Binder design against a UspA domain

The target is a UspA domain-containing protein from Actinomycetes: MTVLIGYVPTPVGEAALEAGLVEAAAHGDDAVILNSPRRGSTVDANLVGPEAEARLVAAAAERGVTASVDHAEHGADIVDAFSTAIERTGARLVVIGLRRRSPVGKLVMGSDAQRLLLELDAPVLAVKPAR

The starting design is a 69-residue minibinder: MSLKAKLQELNEKKNGEPFGVFLEDGKYYVAPASEINDDFKASDLDGEPSISADSALEAVEKYIEYLEQ

The two are predicted to dock like this:
Amino acid sequence: MTVLIGYVPTPVGEAALEAGLVEAAAHGDDAVILNSPRRGSTVDANLVGPEAEARLVAAAAERGVTASVDHAEHGADIVDAFSTAIERTGARLVVIGLRRRSPVGKLVMGSDAQRLLLELDAPVLAVKPAR
Amino acid sequence: MSLKAKLQELNEKKNGEPFGVFLEDGKYYVAPASEINDDFKASDLDGEPSISADSALEAVEKYIEYLEQ
Repeated sequence: MTVLIGYVPTPVGEAALEAGLVEAAAHGDDAVILNSPRRGSTVDANLVGPEAEARLVAAAAERGVTASVDHAEHGADIVDAFSTAIERTGARLVVIGLRRRSPVGKLVMGSDAQRLLLELDAPVLAVKPAR
Repeated sequence: MSLKAKLQELNEKKNGEPFGVFLEDGKYYVAPASEINDDFKASDLDGEPSISADSALEAVEKYIEYLEQ
């Protein structure tokens, strides 16, 4: 079976990665690490390049987990990106981090995590990073 | 039993309300999906028992048992 891990290179994404790899190791699953920066974002720091991809695969291997990195289509809606990945992989579990909301958008917009919890066809584990 | 099947059982007991599982400080919890957001934490579960577990499946199982009391 497959654990699908939503990842960006931030403390939130690293928390999702750690928890998702623990879940995969515990069940003998493989992992697909979905690099999915926010739609419309111009911040390239959230993209995973070849060196970071190798680090992620190596980190999984340290836990005995076979992992691959997948990239959401640029500009894709986050629910669509995860739904596509679930259909492709047959993931039994989706793991995401709880991200700090922008102060400007906090009151008028739902969180991406909440949308994923409400709209995905697979169970979602939401991970709060350690302090 | 699968986590998906247990979450479906919980949803049925709650008249179709969706629930999510979250991990905080090494413990698993269940809450209505509408309450889980970027600033959410286990201490925000006012009016509901804070039922923690060592796995996602166990957290859902414990919450269902609570509802059946």

The site centres on a target strand, Val124 to Lys128, which pairs with the binder's first strand. Around it lie Pro123, a helix bearing Gln114, Leu117 and Leu118, and a basic loop containing Arg99 to Arg101. Residues numbered above 69 are the target's; the rest are the binder's unless stated otherwise.

Every complex here is modelled, so structures and outcomes alike are computed rather than measured. Each mutant is made from, and compared with, the running best, initially the starting design.

What happens when the first strand takes Leu23 to Asn and Glu24 to Phe?

Prediction: binding is far weaker. Leu23 had hydrogen-bonded through its backbone to Ala126 and Lys128 and rested on Val127, while Glu24 lay against Lys128. The mutant cannot be placed reliably, so its contacts offer no explanation.

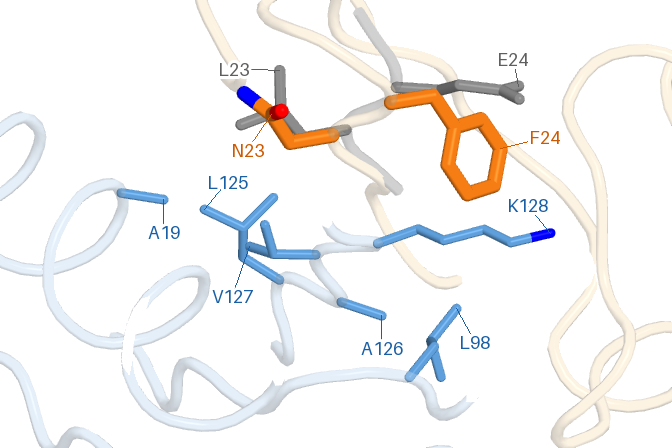
Leu23 to Asn and Glu24 to Phe near Val127 and Lys128, with old side chains gray, new ones orange and target residues blue. Only one of the repeated predictions is pictured each time, with dashes for its possible hydrogen bonds; the description keeps to bonds found in a majority of the models.

How about Leu23 to Trp, with Lys41 to Gln in a loop?

Prediction: this is a poorer predicted binder. Trp23 keeps leucine's contacts and residue 41 still only grazes Lys128. Elsewhere Pro18 leaves Leu118 and Asp39 meets Arg101. Tryptophan's bulk may disturb the fit.

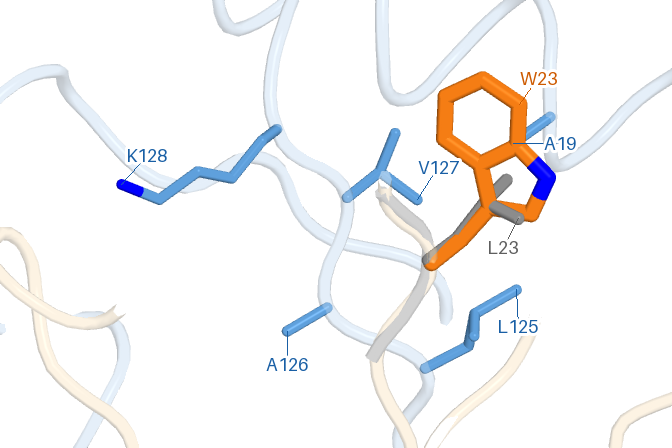
Leu23 to Trp beside Leu125 and Val127.

Suppose the first helix takes Leu3 to Phe and Lys4 to Arg, alongside Glu24 to Gln and Glu35 to Ala?

Prediction: the effect is strongly negative. Leu3 and Lys4 had covered Pro123, with Lys4 bonding to the Asp121 backbone. No trustworthy arrangement emerges, and no single swap can be blamed.

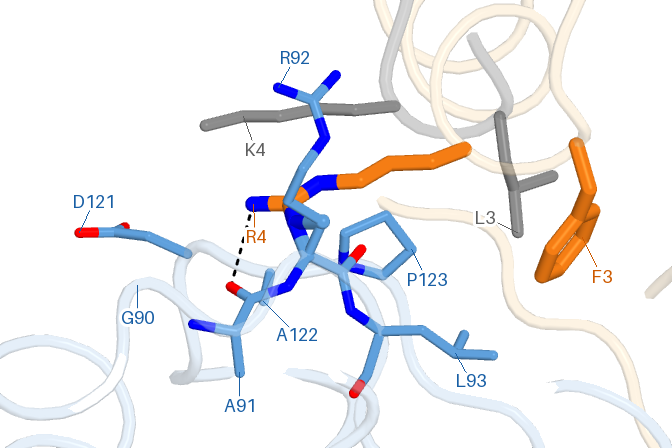
Leu3 to Phe and Lys4 to Arg near Asp121 and Pro123.

What does the loop swap Asn37 to Tyr do alone?

Prediction: binding is about the same. Contact with Arg101 gives way to contact with Lys106 and Gln114, apparently an even trade. The swap is not kept.

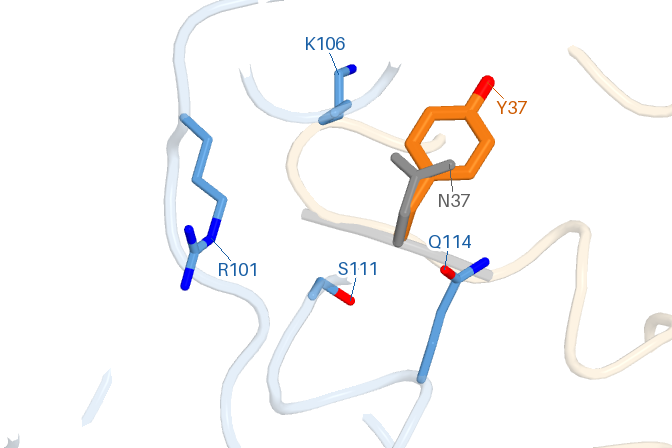
Asn37 to Tyr among Arg101, Lys106 and Gln114.

What if a loop charge is reversed, Lys41 to Glu?

Prediction: binding is stronger, and this becomes the running best. Lysine merely brushed Lys128, whereas glutamate lies against Arg101 and hydrogen-bonds to its backbone. Asp39 gains a hydrogen bond to Arg101, and Asp44 a salt bridge. Negative charge probably suits this arginine-rich loop.

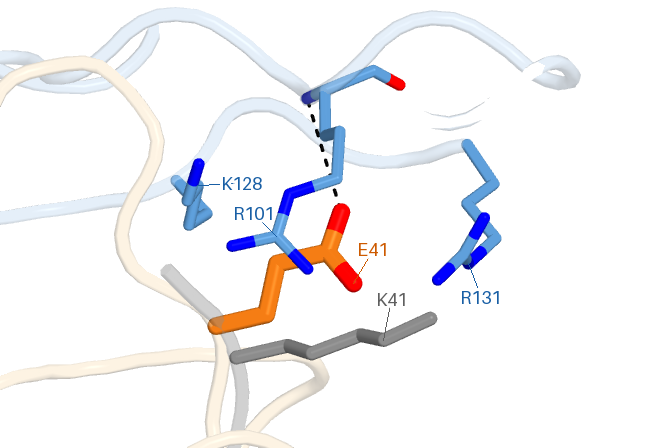
Lys41 to Glu near Arg101 and Lys128.

With Glu41 in place, how do Leu23 to Trp and Asn37 to His fare?

Prediction: the effect is negative. Trp23 preserves the strand pairing and His37 settles against Gln114, but Asp39 loses Leu107. Both tryptophan mutants fall behind, hinting at a size limit, though neither isolates that swap.

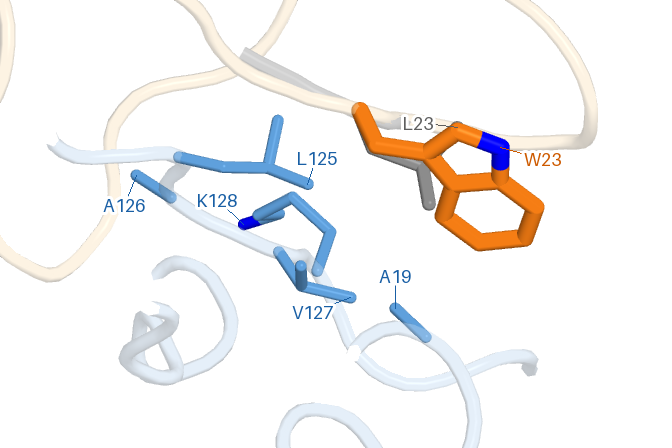
Leu23 to Trp near target Ala19 and Val127.

What follows from Glu24 to Ser with Glu41 to Pro?

Prediction: binding is weaker. Ser24 still touches Lys128, but Pro41 lets go of Arg101, the binder shifts, and Ile36 and Asp39 lose hydrogen bonds. Removing two acids and constraining the loop could both contribute.

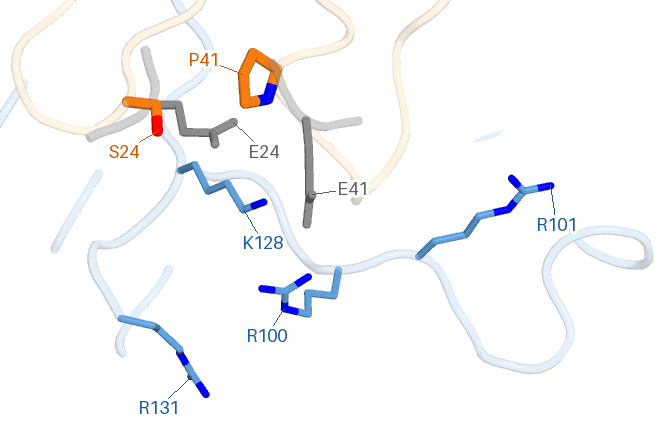
Glu24 to Ser and Glu41 to Pro near Arg101 and Lys128.

And Leu23 to Val, with Asp25 to Ser just past the strand?

Prediction: the mutant is a poorer predicted binder. Val23 stays paired and adds contact with Leu125, but Ser25 gives up a faint touch on Arg100 and Arg131. Asp39 and Glu41 also lose contacts with Arg101, suggesting a looser hold on the basic loop.

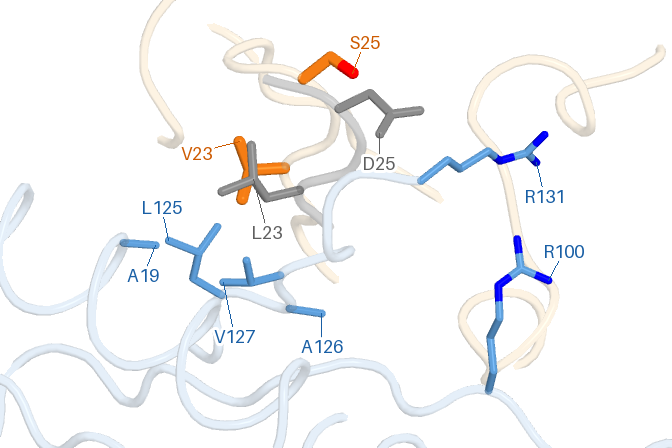
Leu23 to Val and Asp25 to Ser near Val127, Arg100 and Arg131.

Do the loop swaps Ser34 to Thr and Asp39 to Tyr matter?

Prediction: the effect is neutral, and neither is kept. Thr34 retains the backbone bond to Gln114. Tyr39 spreads across the basic loop and bonds to Arg99, perhaps offsetting aspartate's lost bond to Arg101.

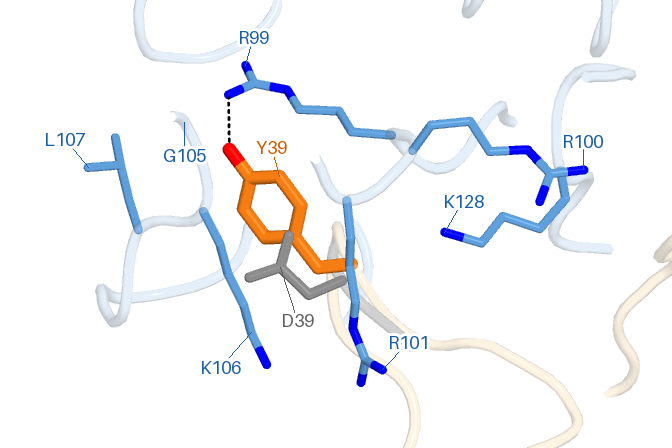
Asp39 to Tyr beside Arg99, Arg101 and Leu107.

What about Asp44 to Trp, further along that binder loop?

Prediction: binding is much weaker. The salt bridge to Arg101 disappears, and tryptophan finds no lasting partner. The binder moves, and Asp39 and Glu41 lose Arg101 contacts too. This lone swap suggests that Asp44 anchors the loop.

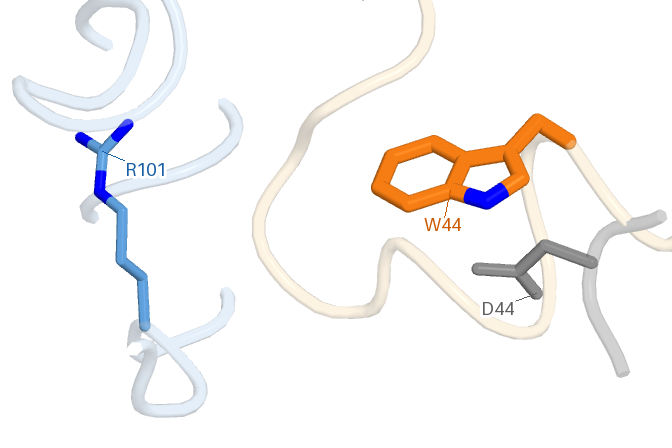
Asp44 to Trp with Arg101.

How does Asp39 to Tyr behave by itself?

Prediction: binding is essentially unchanged, so Asp39 stays. Tyrosine leans on Arg99 and Arg101, and its backbone bonds to Lys128 instead of Arg101. This position seems not to need a charge.

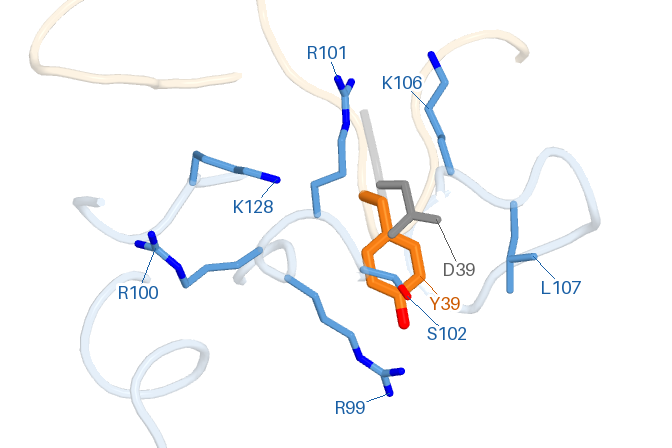
Asp39 to Tyr near Arg99, Arg101 and Lys128.

Back on the first strand, what comes of Val21 to Ile and Phe22 to Leu?

Prediction: this is a better predicted binder, and both swaps carry forward. Ile21 keeps the backbone bonds to Val124 and Ala126 and the contact with Leu125. Leu22 retains Lys128 but loses Leu98 and Ala126. Isoleucine may fill its space better, but the contacts do not explain the gain.

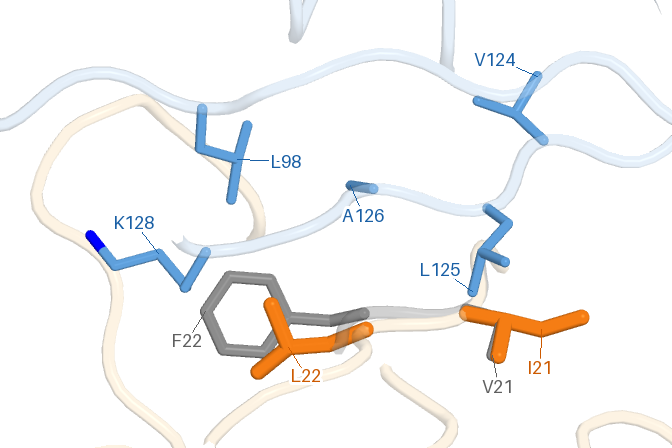
Val21 to Ile and Phe22 to Leu near Leu125 and Lys128.

Where do Asn15 to Ser, Leu22 to Phe, Leu23 to Phe and Ile36 to Leu lead?

Prediction: binding weakens. Residue 15 stays off the target, Phe22 reaches Leu98, Phe23 remains paired, and residue 36 trades Leu117 for Met109. Ser34 and Asp38 lose their bonds to Gln114 and Lys128 respectively, which may outweigh the new packing.

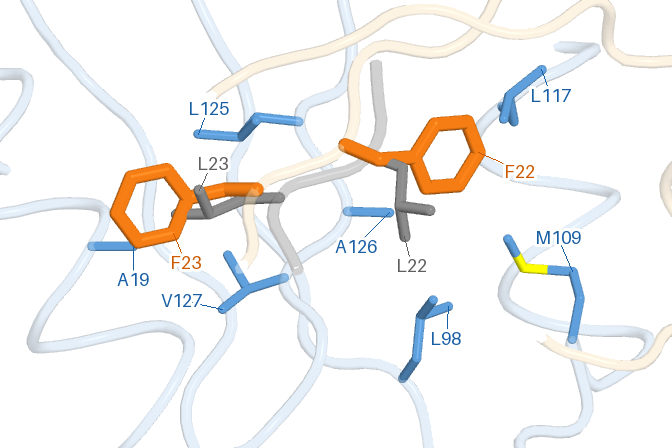
Leu22 to Phe and Leu23 to Phe near Leu98 and Val127.

What of Leu22 to Phe, Leu23 to Lys, Tyr28 to Phe and Ile36 to Glu?

Prediction: the combined effect is negative. The binder shifts, and although Phe22 gains packing, Lys23 loses Val127 and Glu36 loses Leu117 and Gln114. On the second strand, Phe28 lacks tyrosine's hydrogen bond to target Glu23. Charges plausibly sit badly against those nonpolar surfaces.

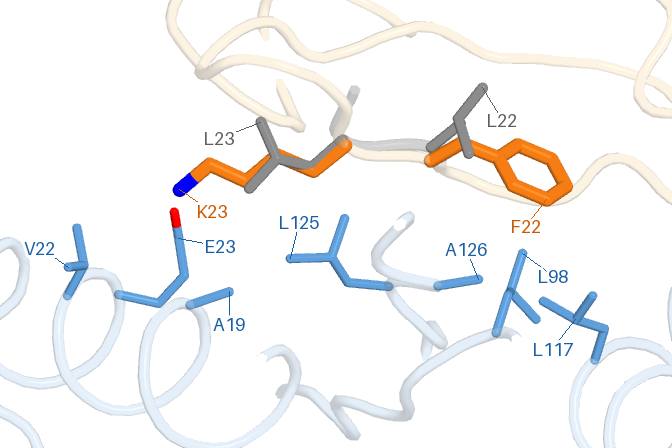
Leu22 to Phe and Leu23 to Lys near Leu98 and target Glu23.

How does the binder take Glu9 to Lys, Lys14 to Met, Ile21 to Leu and Pro49 to Asp?

Prediction: it is a far poorer predicted binder. Leu21 keeps isoleucine's contacts, and the other three positions have no stable ones before or after. Yet Leu3 and Lys4 come off Pro123, so the swaps may displace the first helix indirectly.

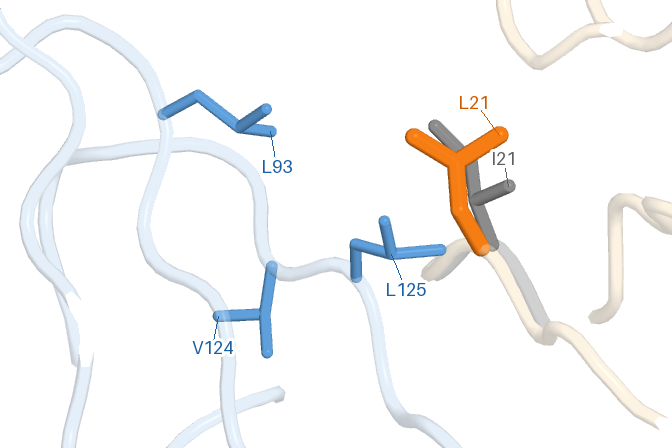
Ile21 to Leu beside Leu93, Val124 and Leu125.

What results from Pro18 to Lys, Val30 to Ala, Ser50 to Lys and Ser52 to Ala?

Prediction: the effect is positive, and all four join the running best. In the loop before the first strand, proline only skimmed Leu118; Lys18 rests on it and hydrogen-bonds to the backbones of Leu118 and Leu120. The other positions stay clear of the target, making Lys18 the likeliest cause, though it is not tested alone.

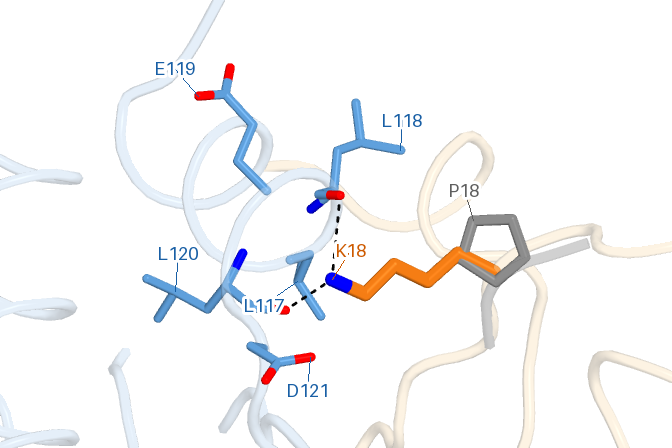
Pro18 to Lys beside Leu118 and Leu120.

Does shortening an acid, Glu41 to Asp, make a difference?

Prediction: binding holds about level, and Glu41 stays. By now glutamate forms a salt bridge with Arg131, while aspartate forms one with Arg101. Either arginine appears to serve.

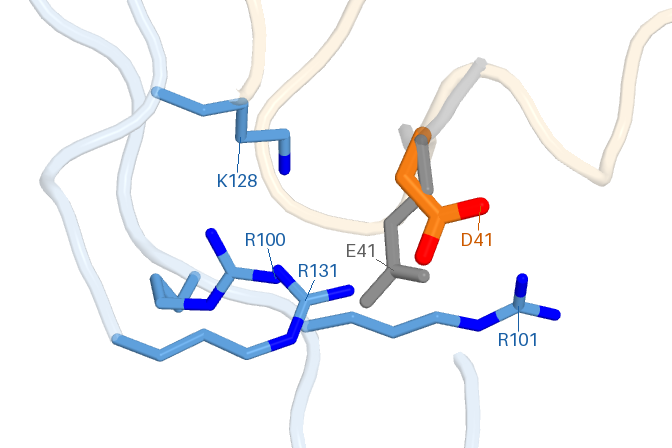
Glu41 to Asp near Arg101 and Arg131.

What if two loop residues grow, Ala33 to Met and Asp38 to Trp?

Prediction: weaker binding results. Met33 touches Leu117 and Leu118 as alanine did, but Trp38 gives up Arg99 and Lys128 and scarcely reaches Leu98. Ser34, Asp39 and Phe40 lose backbone bonds, suggesting that the added bulk unsettles the loop.

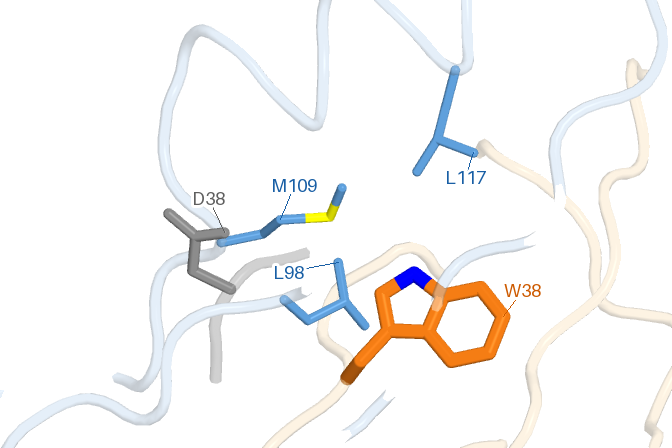
Asp38 to Trp near Leu98 and Met109, with the old binder laid onto the new pose.

How do Lys4 to Met, Lys18 to Val, Ala33 to Lys and Glu41 to His play out?

Prediction: the effect is large and negative. Lys33 adds hydrogen bonds to the target backbone around Leu120, but Met4 abandons Asp121 and Pro123, Val18 loses Leu118 and Leu120, and His41 loses the Arg131 salt bridge. One new attachment apparently cannot replace several.

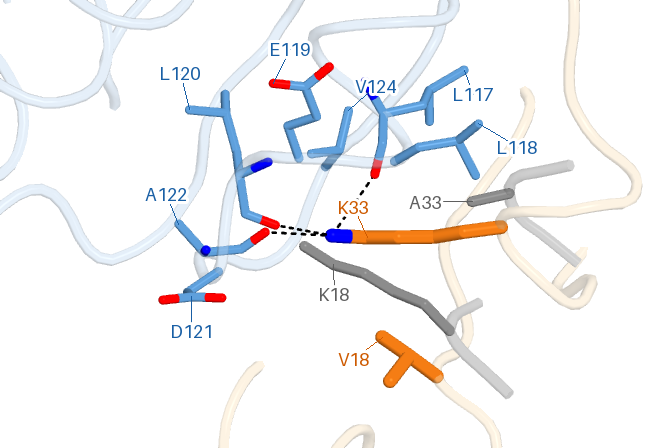
Lys18 to Val and Ala33 to Lys near Leu117, Leu118 and Leu120.

The best design overall, a far better predicted binder than the start, carries Lys18, Ile21, Leu22, Ala30, Glu41, Lys50 and Ala52: MSLKAKLQELNEKKNGEKFGILLEDGKYYAAPASEINDDFEASDLDGEPKIAADSALEAVEKYIEYLEQ

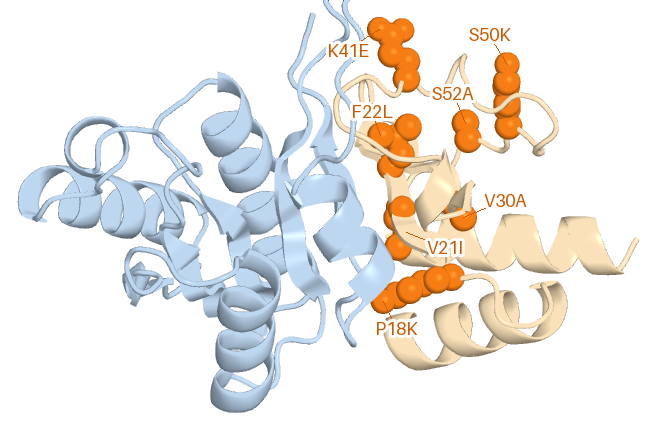
The final complex, target pale blue and binder pale orange, with side chains that differ from the start as orange spheres.

So what does this target want? The predictions favor a binder strand paired along Val124 to Lys128, with medium-sized aliphatic side chains, Ile21 on Leu125 and Leu23 on Val127, and Tyr28 alongside bonding to target Glu23. They favor Leu3, Lys4 and Leu7 over Pro123, Lys18 reaching the backbone at Leu118 and Leu120, and nonpolar Ala33 and Ile36 against Leu117.

Facing the arginines, they favor acids, most clearly at 41 and 44, with Glu24 and Asp25 also bridging to Arg100 and Arg131. Positions 37 and 39 tolerate tyrosine. They disfavor tryptophan at 44 and, on the less certain evidence of combined swaps, replacing Leu23, putting charge at 36 or bulk at 38, and pulling the first helix away from Pro123.